Biochemist: How does the starting minibinder sit on its target, a bacterial dUMP-forming dCTP deaminase?

Target: MILSDRDILARIKNRSLKIEPFDVRMLQPSTIDFHLDSKISVFDNWQTGMIDLAKKQDVSRVIDIGKKGSFIIHPGEFILGSTIERLTLPNDLAAKVEGRSSLGRLGLVIHATAGYVDPGFSGNLTLEISNISRLPIKLYAGMRIGQMAFIMMSSPVMNPYGSKKLGSKYQGQTGPTASKIWKDFRK

Starting binder: DPLEEVVESALLRGVVFLGGSYARYEESARRIARRVVRELRRAGDTSVEEFARALRRVVERYRRRYPEDAEIYARVAERSGPYELYRRR

Here is the predicted structure of the unmutated complex.
């Protein structure tokens, strides 16, 4: 079941769902809007000829454009952003992250860490932002960049995200967090 | 000016990957971008080849007044990345 605006508010009120900061103007009929943080990761295509998934490679740089800053994502470019809002999910809720239709119609594609956030996750969301248009797109720190819905599990999860058993890579993350896929190749 | 913003962005990307910060170089990148675009428009040529030539000329003149700031932009001008971003516009 997807939580309605009433259900989301009730969960925030009883503190089982934490969204920090939260403003009631973020609330939509079945989603919460979220905002782009000023920290952006850009990728270095100049020194690395390919990404080797088995290697820990420093292929990106985090920049801070400032609270009132802007940033141009160039045609065909992929960057990482982050939400201003920190999310903490209880063991009985997952979240589904979606882009905004009005941005998608311009060729700005938004996917946070596979678009599905497991119960127990705590942190800012890393946004996987692509410009698939042929025009540069100007982004602004603090803009509404996406939305999320909350999915009620049929029962609480046995092993929440971040538990020792799961080897969770991104629990507690802040800002745009680089891929840790290389950890899957350690012996 | 959209072209100035694109050029400024391309320069700042080069700066970041050479270890500089956006905040430290934002104003100088904007100044250089304005000068580069002015030259492109006077030439009637916004090709990446003319951008590369204009950037090198502008950086050399910038070095005379601002030698410390100009050094990183001279290194940026030798990298392929800014030209690739510019070409994609």
């Amino acid at each position: 079941m997807i939580l309605s605006d009433r259900d989301i508010l009730a969960r925030i009120k009883n503190r089982s769902l934490k969204i920090e900061p939260f403003d009631v103007r973020m609330l939509q009929p079945s989603t919460i809007d979220f905002h782009l943080d000023s920290k952006i990761s850009v990728f270095d295509n100049w020194q690395t000829g390919m990404i080797d998934l088995a290697k820990k490679q420093d292929v990106s740089r985090v920049i801070d454009i400032g609270k009132k800053g802007s940033f141009i994502i160039h045609p065909g470019e992929f960057i990482l952003g982050s939400t201003i809002e920190r999310l903490t999910l209880p063991n009985d809720l997952a979240a589904k992250v979606e882009g905004r239709s009005s941005l998608g119609r311009l060729g700005l594609v938004i996917h946070a860490t596979a678009g599905y956030v497991d119960p127990g996750f705590s942190g800012n969301l890393t946004l996987e932002i692509s410009n698939i248009s042929r025009l540069p797109i100007k982004l602004y720190a603090g803009m509404r960049i996406g939305q999320m819905a909350f999915i009620m599990m049929s029962s609480p999860v046995m092993n929440p995200y971040g538990s020792k058993k799961l080897g969770s890579k991104y629990q507690g993350q802040t800002g745009p967090t680089a891929s840790k896929i290389w950890k899957d190749f350690r012996k | 000016d959209p072209l100035e913003e694109v050029v400024e962005s391309a320069l700042l990307r080069g700066v970041v990957f050479l270890g500089g910060s956006y905040a430290r170089y934002e104003e100088s990148a904007r100044r250089i971008a304005r000068r580069v675009v002015r030259e492109l428009r006077r030439a009637g040529d916004t090709s990446v080849e003319e951008f590369a030539r204009a950037l090198r000329r502008v950086v050399e003149r910038y070095r005379r007044r601002y030698p410390e700031d100009a050094e990183i932009y001279a290194r940026v001008a030798e990298r392929s990345g800014p030209y690739e971003l510019y070409r994609r516009r």

Structural biologist: All structures and substitution effects here are computed predictions, not measurements. The binder's first helix lies across target strands and loops, with R13 and F17 at the center of the contact. Its second helix contributes Y22, and its fifth reaches target W46 and H74.

Biochemist: What does Y22D do to the binder?

Structural biologist: Y22 rests on target I63 and I65. The substitution brings a large predicted loss, with no reliable placement of the binder. A short, charged aspartate probably cannot cover these greasy side chains.

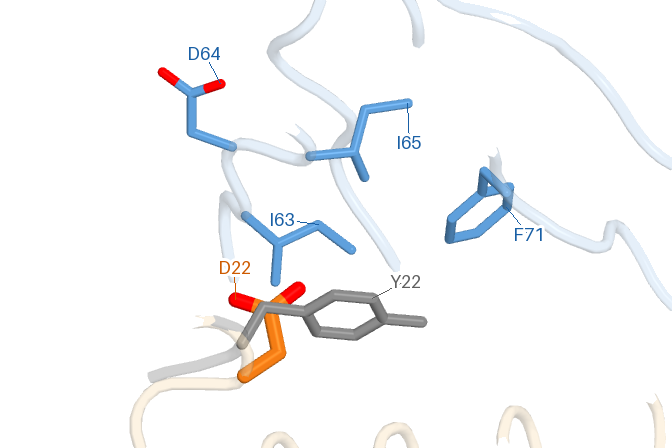
Y22D overlaid on the earlier pose near target I63, I65 and F71, with the old side chain gray, the new one orange and target residues blue. Dashes in these pictures mark polar contacts in a single prediction; the discussion ignores those that don't recur across predictions.

Biochemist: And L85R, in the fifth helix?

Structural biologist: L85 lies against target H74. Predicted binding is sharply reduced. Arginine only grazes target N45, and neighboring contacts shift, suggesting that a long, charged chain replaces leucine's packing poorly.

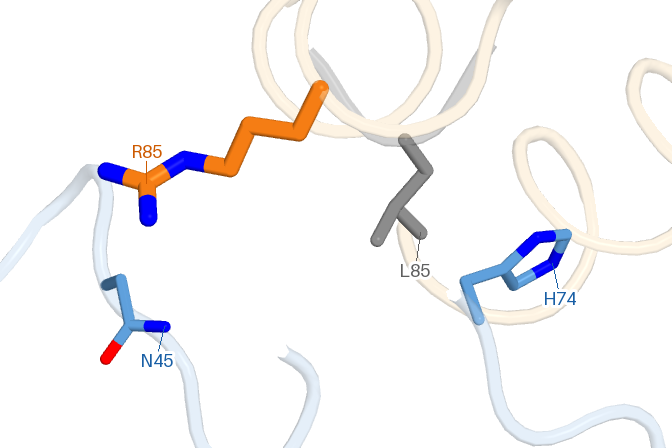
L85R beside target N45 and H74.

Biochemist: What about V16A+V48P+E68F+P82V?

Structural biologist: Binder V16 touches target R61 and I63, and binder P82 touches target W46; the other two lack steady contacts. The variant is expected to be a much weaker binder, and its placement is uncertain. Alanine may remove packing, or proline may disrupt the third helix, but these effects cannot be separated.

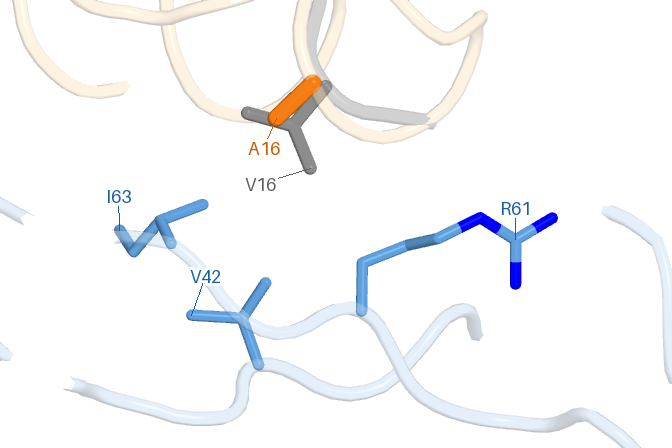
V16A overlaid on the earlier pose near target V42, R61 and I63.

Biochemist: How does Y22W fare?

Structural biologist: It replaces the tyrosine on target I63 and I65. Predicted binding is improved, and this becomes the working design. Tryptophan keeps both contacts and adds target F71, so its broader ring probably covers the hydrophobic patch more fully.

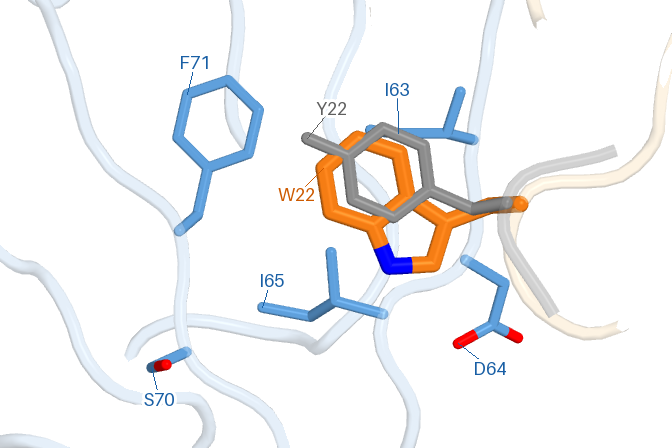
Y22W with target I63, I65 and F71.

Biochemist: What does S80H do on that background?

Structural biologist: S80, in the fifth helix, brushes target W46. Predicted binding is essentially unchanged, so serine stays. Histidine makes the same glancing contact, apparently adding little.

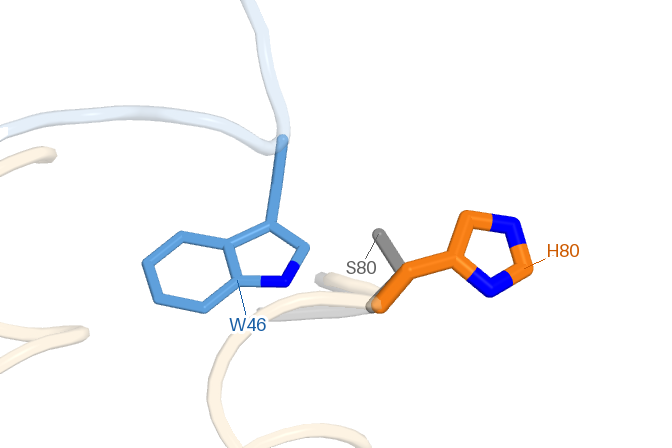
S80H beside target W46.

Biochemist: And the step with G14Y+W22F+S80Y+R88Y?

Structural biologist: Binder W22 covers the hydrophobic patch, G14 and S80 skim target W46, and binder R88 skims target P75, G76 and R134. There is a large predicted loss. No new tyrosine finds a steady partner, phenylalanine keeps only target I63, and binder F17 and L85 leave target W46. Reduced packing may explain it, though no single substitution can be blamed.

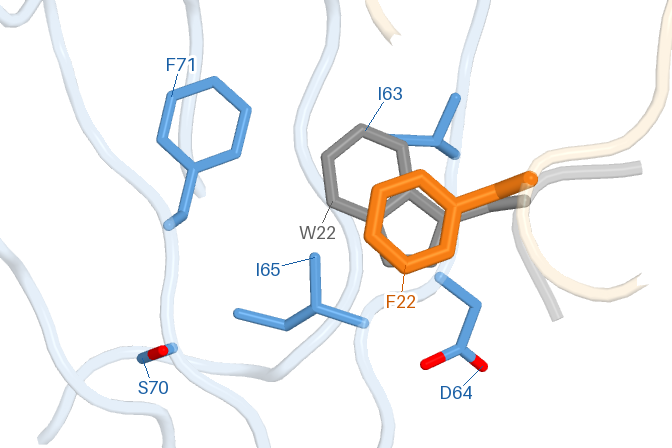
W22F with target I63, I65 and F71.

Biochemist: What happens with R13S?

Structural biologist: R13 lies on target V42 and F71, hydrogen-bonds to the target's I72 backbone and forms a salt bridge with its E77. Predicted binding is greatly reduced, and no dependable pose emerges. Serine presumably lacks both the reach and the charge for these jobs.

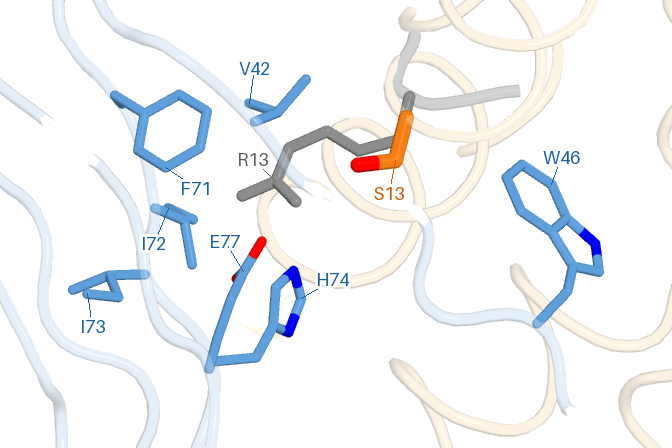
R13S among target V42, F71, I72 and E77.

Biochemist: And V6I+S9T+R88E+R89I?

Structural biologist: In the first helix, V6 meets target P136 and S9 hydrogen-bonds to target H74; both terminal arginines lightly touch the region around target P75 and R134. A much weaker binder is expected, with no trustworthy placement. Extra bulk might crowd the first helix's contacts, but the accompanying charge changes leave the cause open.

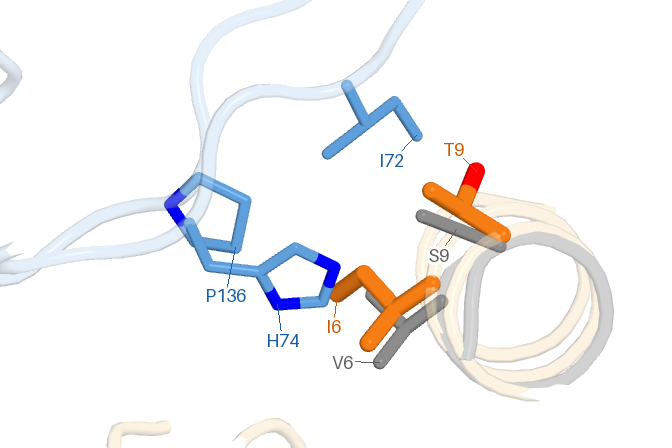
V6I+S9T near target I72, H74 and P136.

Biochemist: What about R13W+F17Y+P82M+L85Q?

Structural biologist: Besides R13 and its salt bridge, this alters binder F17, which nestles against target V42, F43, D44, W46 and R61. Binder P82 and L85 both lean on target W46 in the working design. The predicted loss is large, and the pose is unresolved. Losing the arginine could suffice, judging from R13S, but tryptophan is not examined alone there.

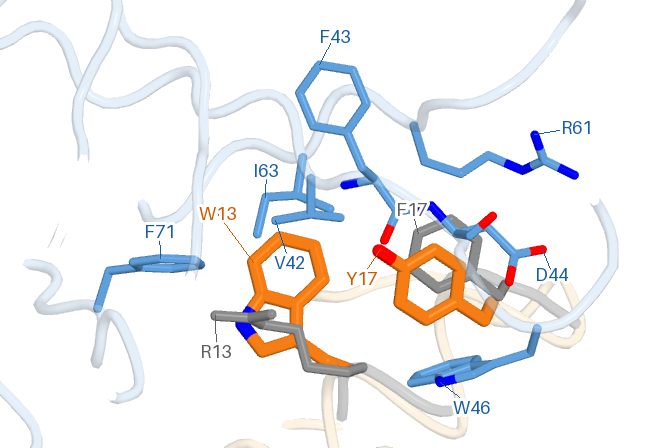
R13W+F17Y overlaid on the earlier pose near target V42, W46, R61 and F71.

Biochemist: What does G81A do?

Structural biologist: G81, in the fifth helix, just reaches target W46. Predicted binding stays about level, and glycine is retained. Alanine does settle against that ring, so an added contact need not bring a benefit.

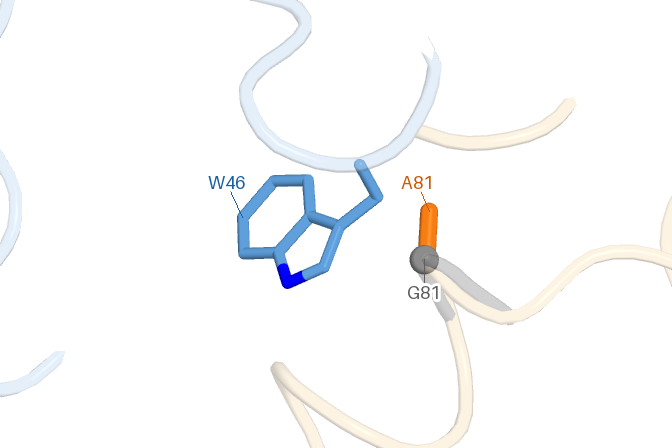
G81A beside target W46.

Biochemist: How about F17Y+W22Q+P82T+R89F?

Structural biologist: Binder F17, W22 and P82 supply packing around target V42, I63 and W46, respectively, while binder R89 is peripheral. Predicted binding falls steeply. Tyrosine hydrogen-bonds to the target backbone from V42 to D44, and the new phenylalanine meets target R134. However, glutamine scarcely reaches the hydrophobic patch and threonine has no steady partner. The lost packing plausibly outweighs the additions.

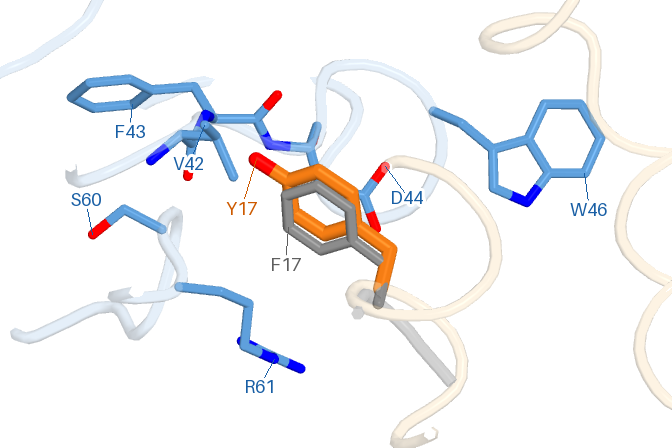
F17Y with target V42, F43, D44 and R61.

Biochemist: And S9T+F17Y+R79E+R88H?

Structural biologist: Binder S9 bonds to target H74 and F17 packs centrally, whereas both arginines make only faint contact, R79 with target Q47. This is expected to be a far weaker binder. Without a credible pose, contacts cannot explain why. S9T and F17Y recur in losing combinations, but neither appears alone.

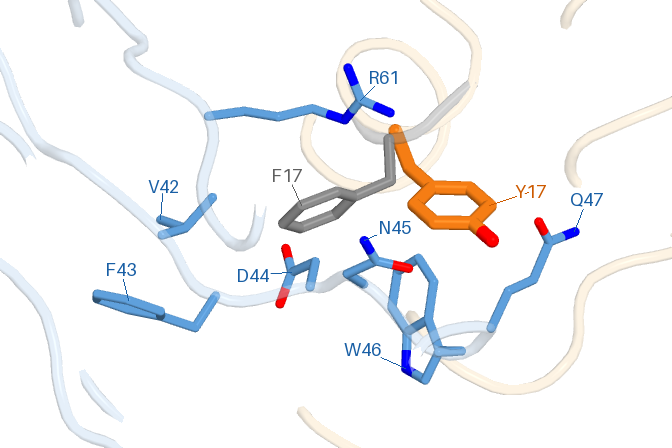
F17Y near target V42, D44, W46 and Q47.

Biochemist: What about R89K?

Structural biologist: R89, at the binder's tail, grazes target P75, R134 and P136. There is no appreciable predicted change, so arginine stays. Lysine preserves the charge and the same light contacts, which probably explains the tolerance.

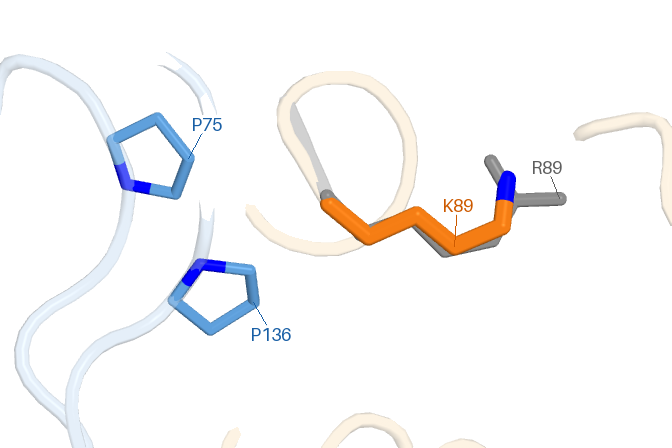
R89K near target P75 and P136.

Biochemist: And F17I?

Structural biologist: This removes the ring lying on target V42 through D44, W46 and R61. Predicted binding is about the same, and the working design keeps phenylalanine. Isoleucine contacts target D44 and Q47, with a backbone hydrogen bond to the latter. These may compensate, so an aromatic ring seems dispensable here.

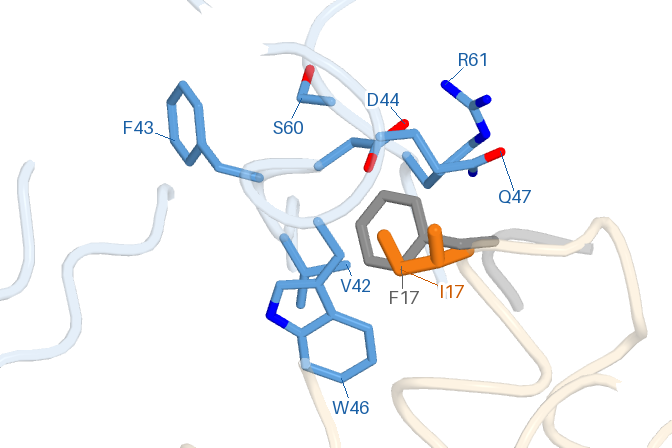
F17I with target V42, D44, Q47 and R61.

Biochemist: What comes of E5Q+F17W+E27R+L40M?

Structural biologist: Binder E5 forms a salt bridge with target K138, F17 occupies its central site, and E27 and L40, in the second helix, lack steady target contacts. This step gives a predicted gain and is carried forward. Glutamine hydrogen-bonds to target K138. Tryptophan bonds to the target's D44 backbone and spreads over its D44, N45, V59, S60 and R61. A broad ring with a hydrogen-bond donor may suit these loops, but the credit belongs to the combination.

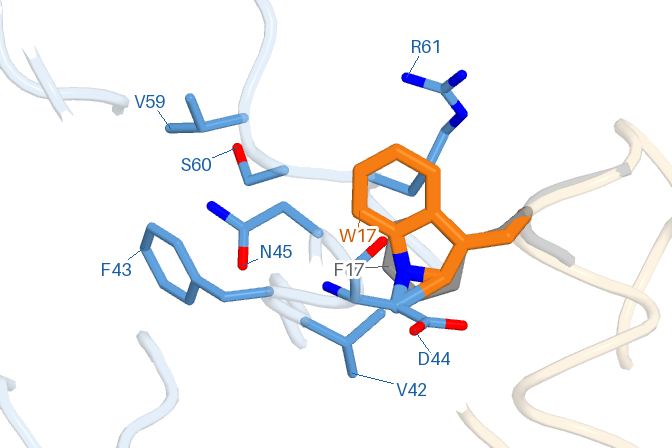
F17W among target D44, N45, V59, S60 and R61.

Biochemist: Which design is best overall?

Structural biologist: The one carrying E5Q+F17W+Y22W+E27R+L40M. It is expected to be a much stronger binder than the start, and its interface is confidently modelled.

Final binder: DPLEQVVESALLRGVVWLGGSWARYERSARRIARRVVREMRRAGDTSVEEFARALRRVVERYRRRYPEDAEIYARVAERSGPYELYRRR

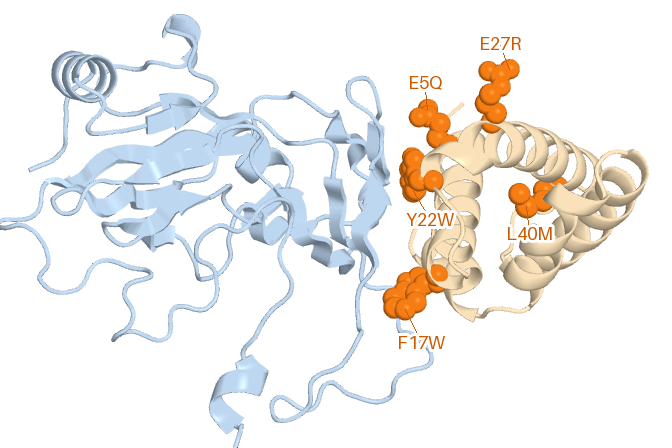
The final complex, with the target pale blue, the binder pale orange and side chains that differ from the start as orange spheres.

Biochemist: So what does this target want from a binder?

Structural biologist: The predictions favor arginine at binder position 13, pairing with target E77, and tryptophan at 22, covering target I63, I65 and F71. Binder position 17 accommodates phenylalanine or isoleucine, with tryptophan in the best combination, and leucine at 85 suits target W46 and H74. Binder Q5, V6, S9 and V16 add contacts whose individual value is unresolved.

The predictions argue against serine at binder position 13, aspartate at 22 and arginine at 85, and more tentatively against threonine at 9 and tyrosine at 17. The single substitutions at the interface edge, at 80, 81 and 89, offer little.